The target is a condensation domain-containing protein from Alcaligenaceae, or possibly one domain of it. The site combines an exposed strand edge, the loop that follows it, and a hydrophobic surface between sheet and helix.

Target sequence: LVAHCASGAQGVTPSDFPLAGLDRASLAALPIGAPVSQWEDIYPVTPMQAGMLFHSAWAQTEGEADEPAYVNQLCVDVQGLDEARFEAAWAAALARHAVLRTGFVQGAGAPLQWVAREVAAPFERRELPGADAAQLRALARQARQGGFDLSRPPLMRLLLVRTGADRHHFIWTHH

Starting minibinder, 80 residues: MKVKLKKTYDEDLGGYLVEVENPDTDESFTVEITEDDDDDLEVFGEKLKDLGLSRETVVAMAILFQGFKDGTVATITVDD

All structures and binding outcomes here come from computation, not measurement. At the start, the binder's second helix lies against target Phe86, Trp90 and Trp172, while its fourth strand pairs with the target strand running through Cys75, Asp77 and Gln79.

## Round 1: the loop and the strand

We change binder Phe68 to Asn and Ile76 to Leu, and the modelled interface deteriorates sharply. The loop's phenylalanine rests on target Val78 and Leu81, which asparagine only grazes, and hydrogen bonds to target Arg85 and Gly80 disappear. Leu76 keeps the same strand partners. A polar amide may suit that greasy patch poorly, but either substitution could be responsible. We keep the starting design.

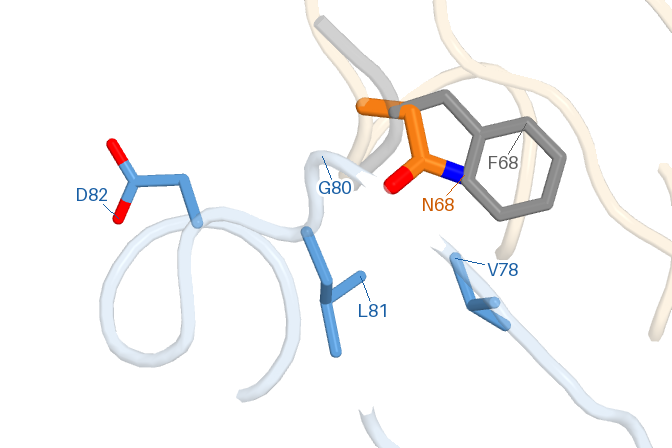
Phe68 to Asn near target Val78, Gly80, Leu81 and Asp82, with the old side chain gray, the new orange and the target blue. These views use one predicted model apiece and draw its polar contacts as dashes; only those that persist from model to model count as bonds in the text.

## Round 2: positions 62 and 78

Ala62 to Val with Val78 to Ile is predicted to strengthen binding. Binder position 62, in the helix, has no stable contact either way. On the strand, isoleucine settles against target Leu74, which valine hardly reaches. The extra carbon plausibly helps, though its effect is not isolated. This becomes the current lead.

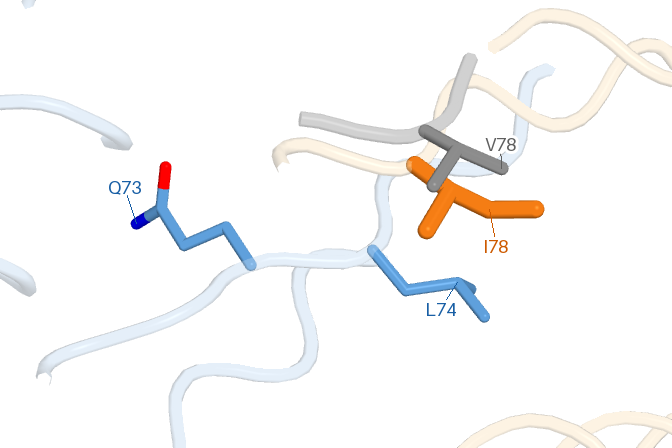
Val78 to Ile beside target Gln73 and Leu74.

## Round 3: position 72

With Thr72 to Ala, the modelled interaction gets stronger. This strand residue trades a hydrogen bond to target Gly80's backbone for packing against it, and binder Lys69 gains contact with target Leu81 and Asp82. A smaller side chain may let the loops nestle closer. We carry it forward.

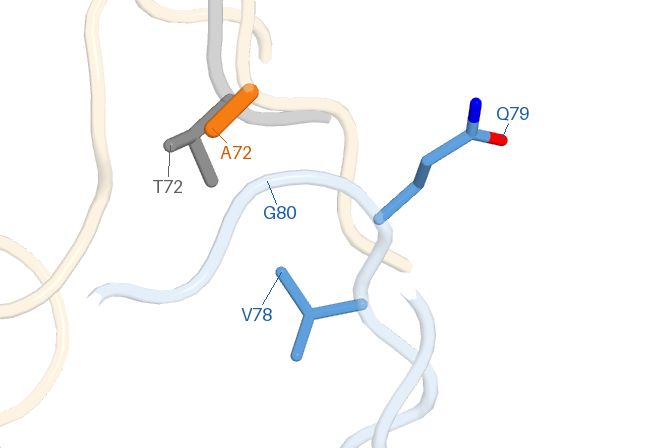
Thr72 to Ala beside target Val78, Gln79 and Gly80.

## Round 4: positions 67 and 75

For Gly67 to Tyr and Thr75 to Asn, the predicted effect is negative. Both keep their backbone bonds, to target Asp82 and Asp77 respectively. Tyrosine adds packing on target Arg85, Phe86 and Ala89, but binder Ile63 loses Ala89 and binder Gln66 loses its bond to Arg85. The ring may crowd the helix end, or asparagine may suit the strand less well. Neither stays.

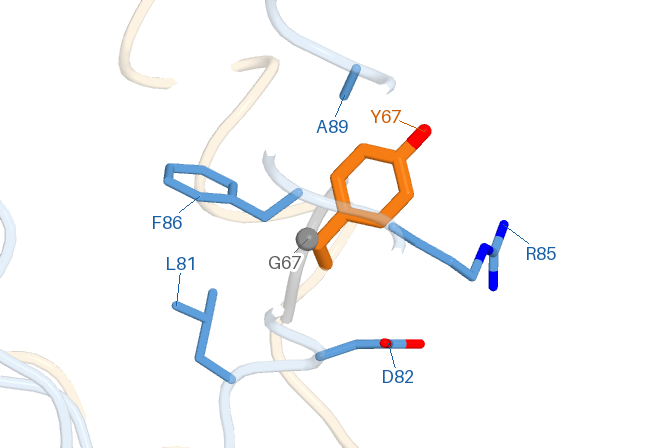
Gly67 to Tyr near target Asp82, Arg85, Phe86 and Ala89.

## Round 5: position 69

Lys69 to Arg leaves the modelled interface about as good as before. Both positively charged loop residues form a salt bridge with target Asp166 and a backbone bond with Gly80. Packing on target Leu81 gives way to a hydrogen bond with its backbone, apparently an even trade. We keep lysine.

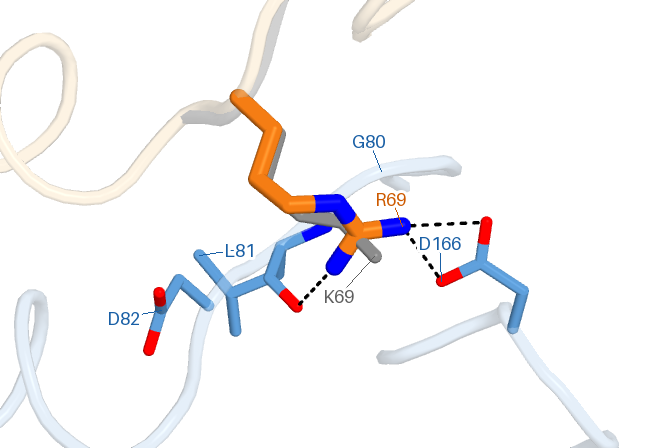
Lys69 to Arg among target Gly80, Leu81, Asp82 and Asp166.

## Round 6: positions 59 and 68

We try Val59 to Met and Phe68 to Leu, and the modelled interface improves. From the helix, methionine reaches target His97 and Leu100, where valine has no lasting partner. Leu68 gives up the ring's packing on target Val78 and Leu81 but makes a backbone hydrogen bond to Arg85. Methionine's reach is an attractive explanation, though the credit cannot be divided. Both join the current lead.

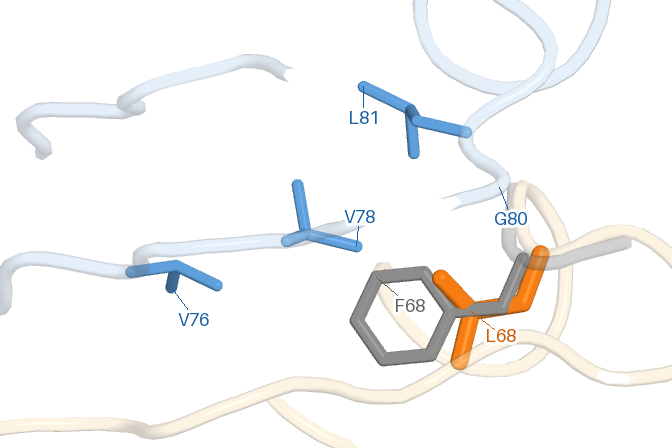
Phe68 to Leu near target Val76, Val78, Gly80 and Leu81.

## Round 7: positions 60 and 74

The predicted effect of Ala60 to Ser and Ala74 to Ser is neutral. In the helix, Ser60 retains target Trp172 but loses Trp90. On the strand, Ser74 exchanges packing on target Val78 for a hydrogen bond to Gln79's backbone, while binder Val73 loses its own bond there. Gains and losses may cancel, and the alanines stay.

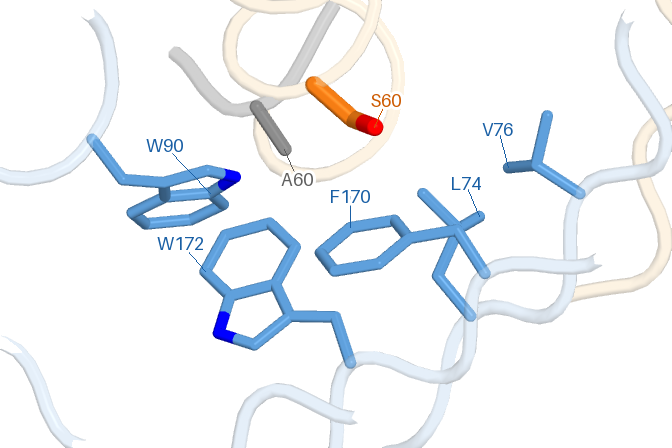
Ala60 to Ser near target Leu74, Trp90 and Trp172.

## Round 8: positions 56 and 69

Glu56 to Phe together with Lys69 to His has little effect on predicted binding. The helix's new ring adds target Val99 and Leu100 to existing contacts with Trp172 and His174. Histidine holds target Gly80 but loses the Asp166 salt bridge. These could offset each other, or both could matter little. The current lead stands.

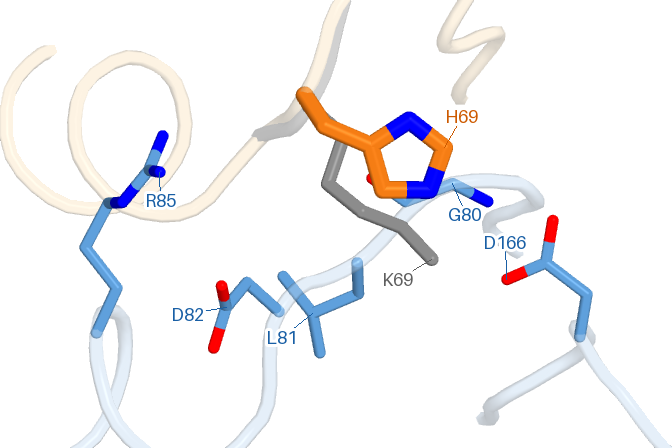
Lys69 to His near target Gly80, Asp82 and Asp166.

## Round 9: position 79

After Asp79 to Glu, the modelled interaction is essentially unchanged. Just beyond the binder's strand, the longer acid keeps the backbone bond to target Gln73 and adds a salt bridge with Arg144. Such pairs often gain little where water competes, which may apply here. Aspartate stays.

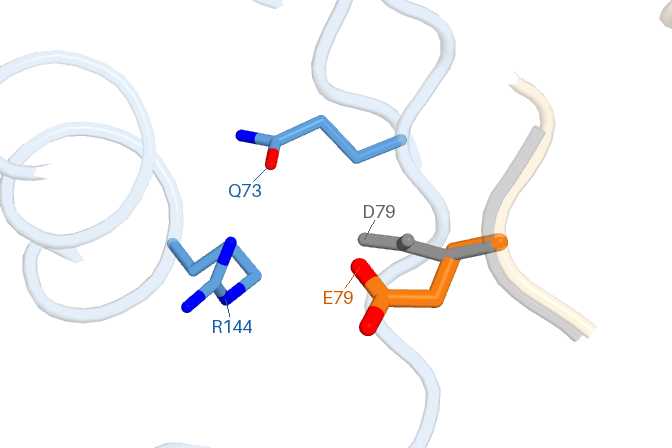
Asp79 to Glu beside target Gln73 and Arg144.

## Round 10: positions 38 and 68

With Asp38 to Asn and Leu68 to Ala, predicted binding holds steady. Position 38, in the binder's first helix, now has no consistent contact in either form. Ala68 preserves the backbone bond to target Arg85, suggesting that bulk is unnecessary here. We adopt neither.

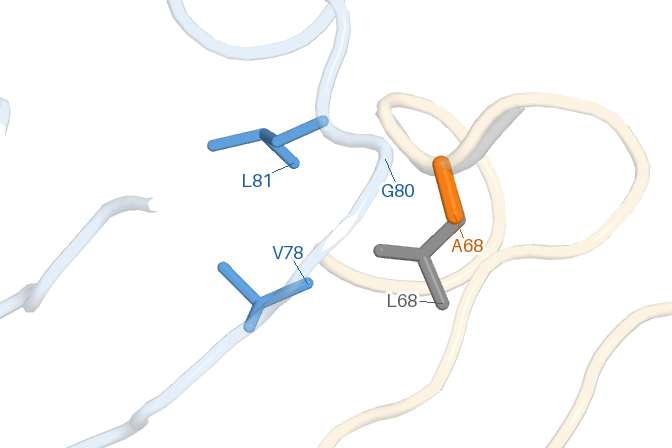
Leu68 to Ala near target Val78, Gly80 and Leu81.

## Round 11: position 60

Ala60 to Leu makes no real difference to the modelled interface. Leucine keeps target Trp172 and swaps Trp90 for Leu74 and Phe170. Meanwhile, binder Thr57 and Ile76 lose target Leu74, and binder Asp79 loses its backbone bond. The larger residue seems to displace its neighbours' contacts, so we keep alanine.

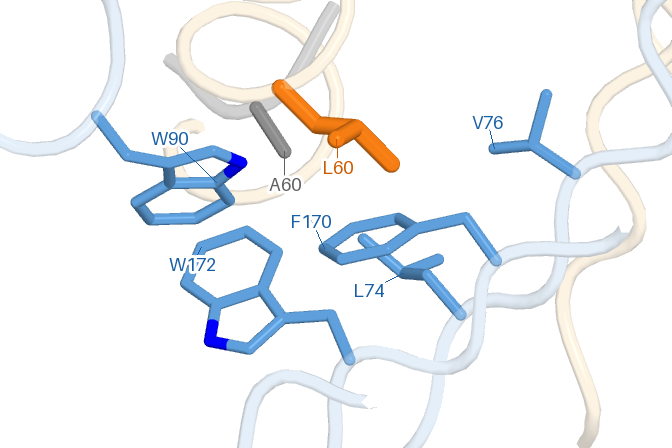
Ala60 to Leu among target Leu74, Trp90, Phe170 and Trp172.

## Round 12: position 69

We return to Lys69 to Arg in the updated lead, and the predicted effect is again neutral. The bonds to target Gly80 and Asp166 persist, while a hydrogen bond to Leu81's backbone replaces packing on Leu81 and Asp82. The two bases look interchangeable, and lysine remains.

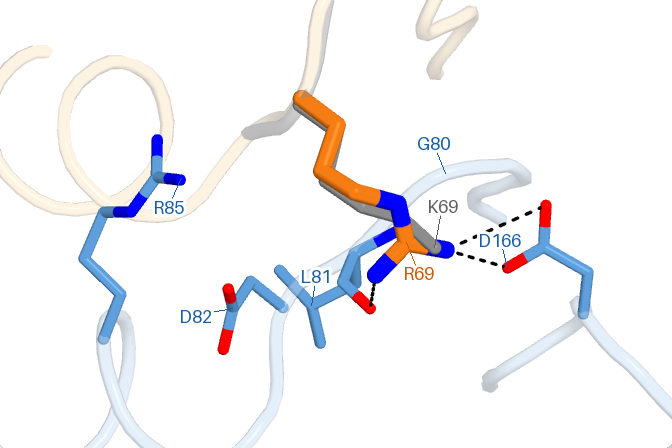
Lys69 to Arg near target Gly80, Leu81, Asp82 and Asp166.

## Round 13: positions 56 and 74

Glu56 to Leu with Ala74 to Trp is predicted to weaken binding greatly. Leu56 keeps target His174 but loses Trp172, and binder Thr57 loses target Leu74. Trp74 touches target Val76 as well as Val78. Since position 56 has accepted phenylalanine, we might suspect that tryptophan is too bulky for the strand, but the contacts do not establish this. Both are discarded.

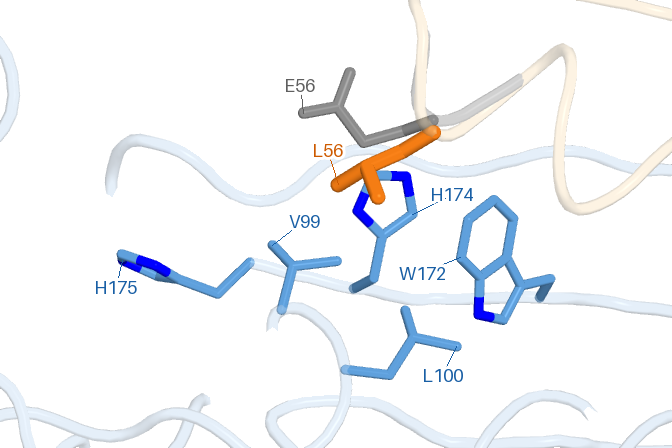
Glu56 to Leu near target Leu100, Trp172 and His174.

## Round 14: positions 69 and 77

The modelled interaction stays level with Lys69 to Thr and Thr77 to Ala. Thr69 loses the salt bridge to target Asp166 but holds Gly80, and Ala77 keeps its strand pairing with target Cys75. Backbone bonds appear to matter more than side chains at both positions. The current lead is unchanged.

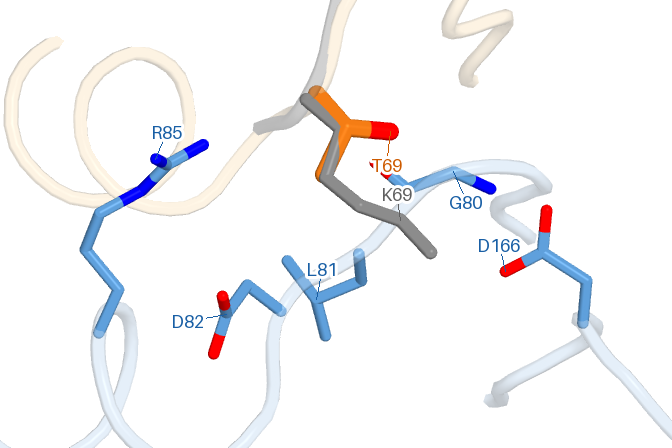
Lys69 to Thr near target Gly80, Asp82 and Asp166.

## Round 15: positions 60 and 76

Ala60 to Pro and Ile76 to Val leave predicted binding much the same. Proline, often disruptive in helices, retains target Trp90 and Trp172 and adds Leu74, although binder Glu56 loses Trp172. Valine covers target Leu74 and Val76 as isoleucine does, probably preserving the strand's hydrophobic fit. Neither is taken forward.

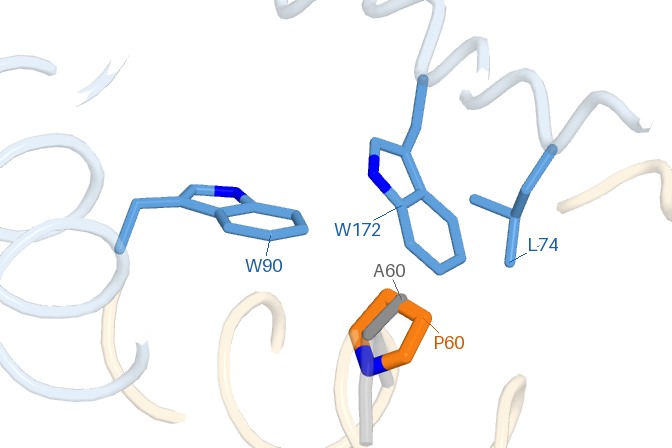
Ala60 to Pro beside target Leu74, Trp90 and Trp172.

## Round 16: positions 72 and 77

When we combine Ala72 to Asn with Thr77 to Val, the modelled interaction gets weaker. Asn72 loses target Gly80, and the backbone at binder position 77 switches from target Cys75 to Asp77. Binder Val73 and Thr75 lose their backbone bonds too. The strand appears to slip out of register, though we cannot say which substitution moves it. We keep the current lead.

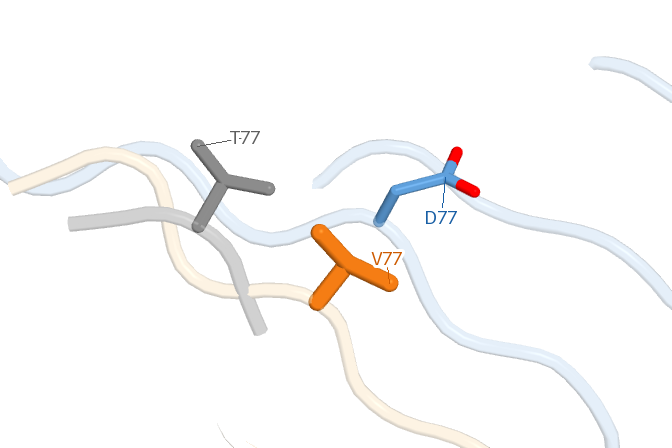
Thr77 to Val near target Asp77, with the old binder laid onto the new pose.

## What this target wants

The best design comes from round 6 and carries Val59 to Met, Ala62 to Val, Phe68 to Leu, Thr72 to Ala and Val78 to Ile. Its interface is confidently modelled, and its predicted binding is much stronger than the start's.

Final sequence: MKVKLKKTYDEDLGGYLVEVENPDTDESFTVEITEDDDDDLEVFGEKLKDLGLSRETVMAMVILFQGLKDGAVATITIDD

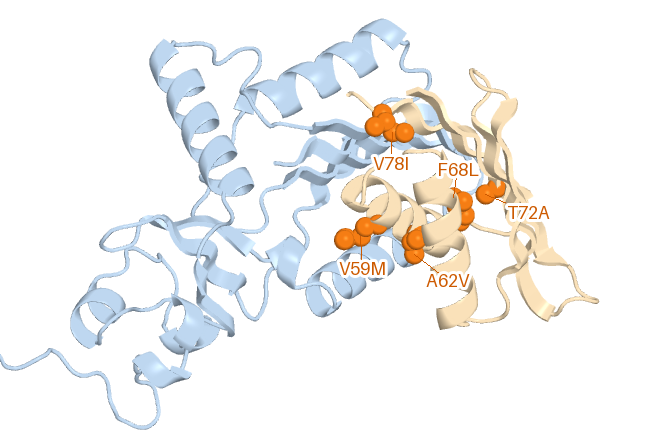
The final complex, with the target pale blue, the binder pale orange and side chains that differ from the start as orange spheres.

The predictions favor a strand held in register, with binder positions 73, 75, 77 and 79 bonding to the backbone of target Gln79, Asp77, Cys75 and Gln73. They favor alanine at binder 72, a small residue at 74, and branched hydrophobic residues at 76 and 78 over target Leu74.

On the binder's helix, they favor Met59 reaching target His97 and Leu100, with Ile63 and Leu64 against the surface around target Phe86. Binder positions 67 to 69 supply backbone bonds, with glycine retained at 67. Position 60 tolerates several side chains, and 69 seems not to need its charge.

The substitutions to be wary of, each tried only in these pairs, are Asn68 with Leu76, Leu56 with Trp74, Tyr67 with Asn75, and Asn72 with Val77. Here, added bulk or an extra salt bridge does not by itself promise stronger predicted binding.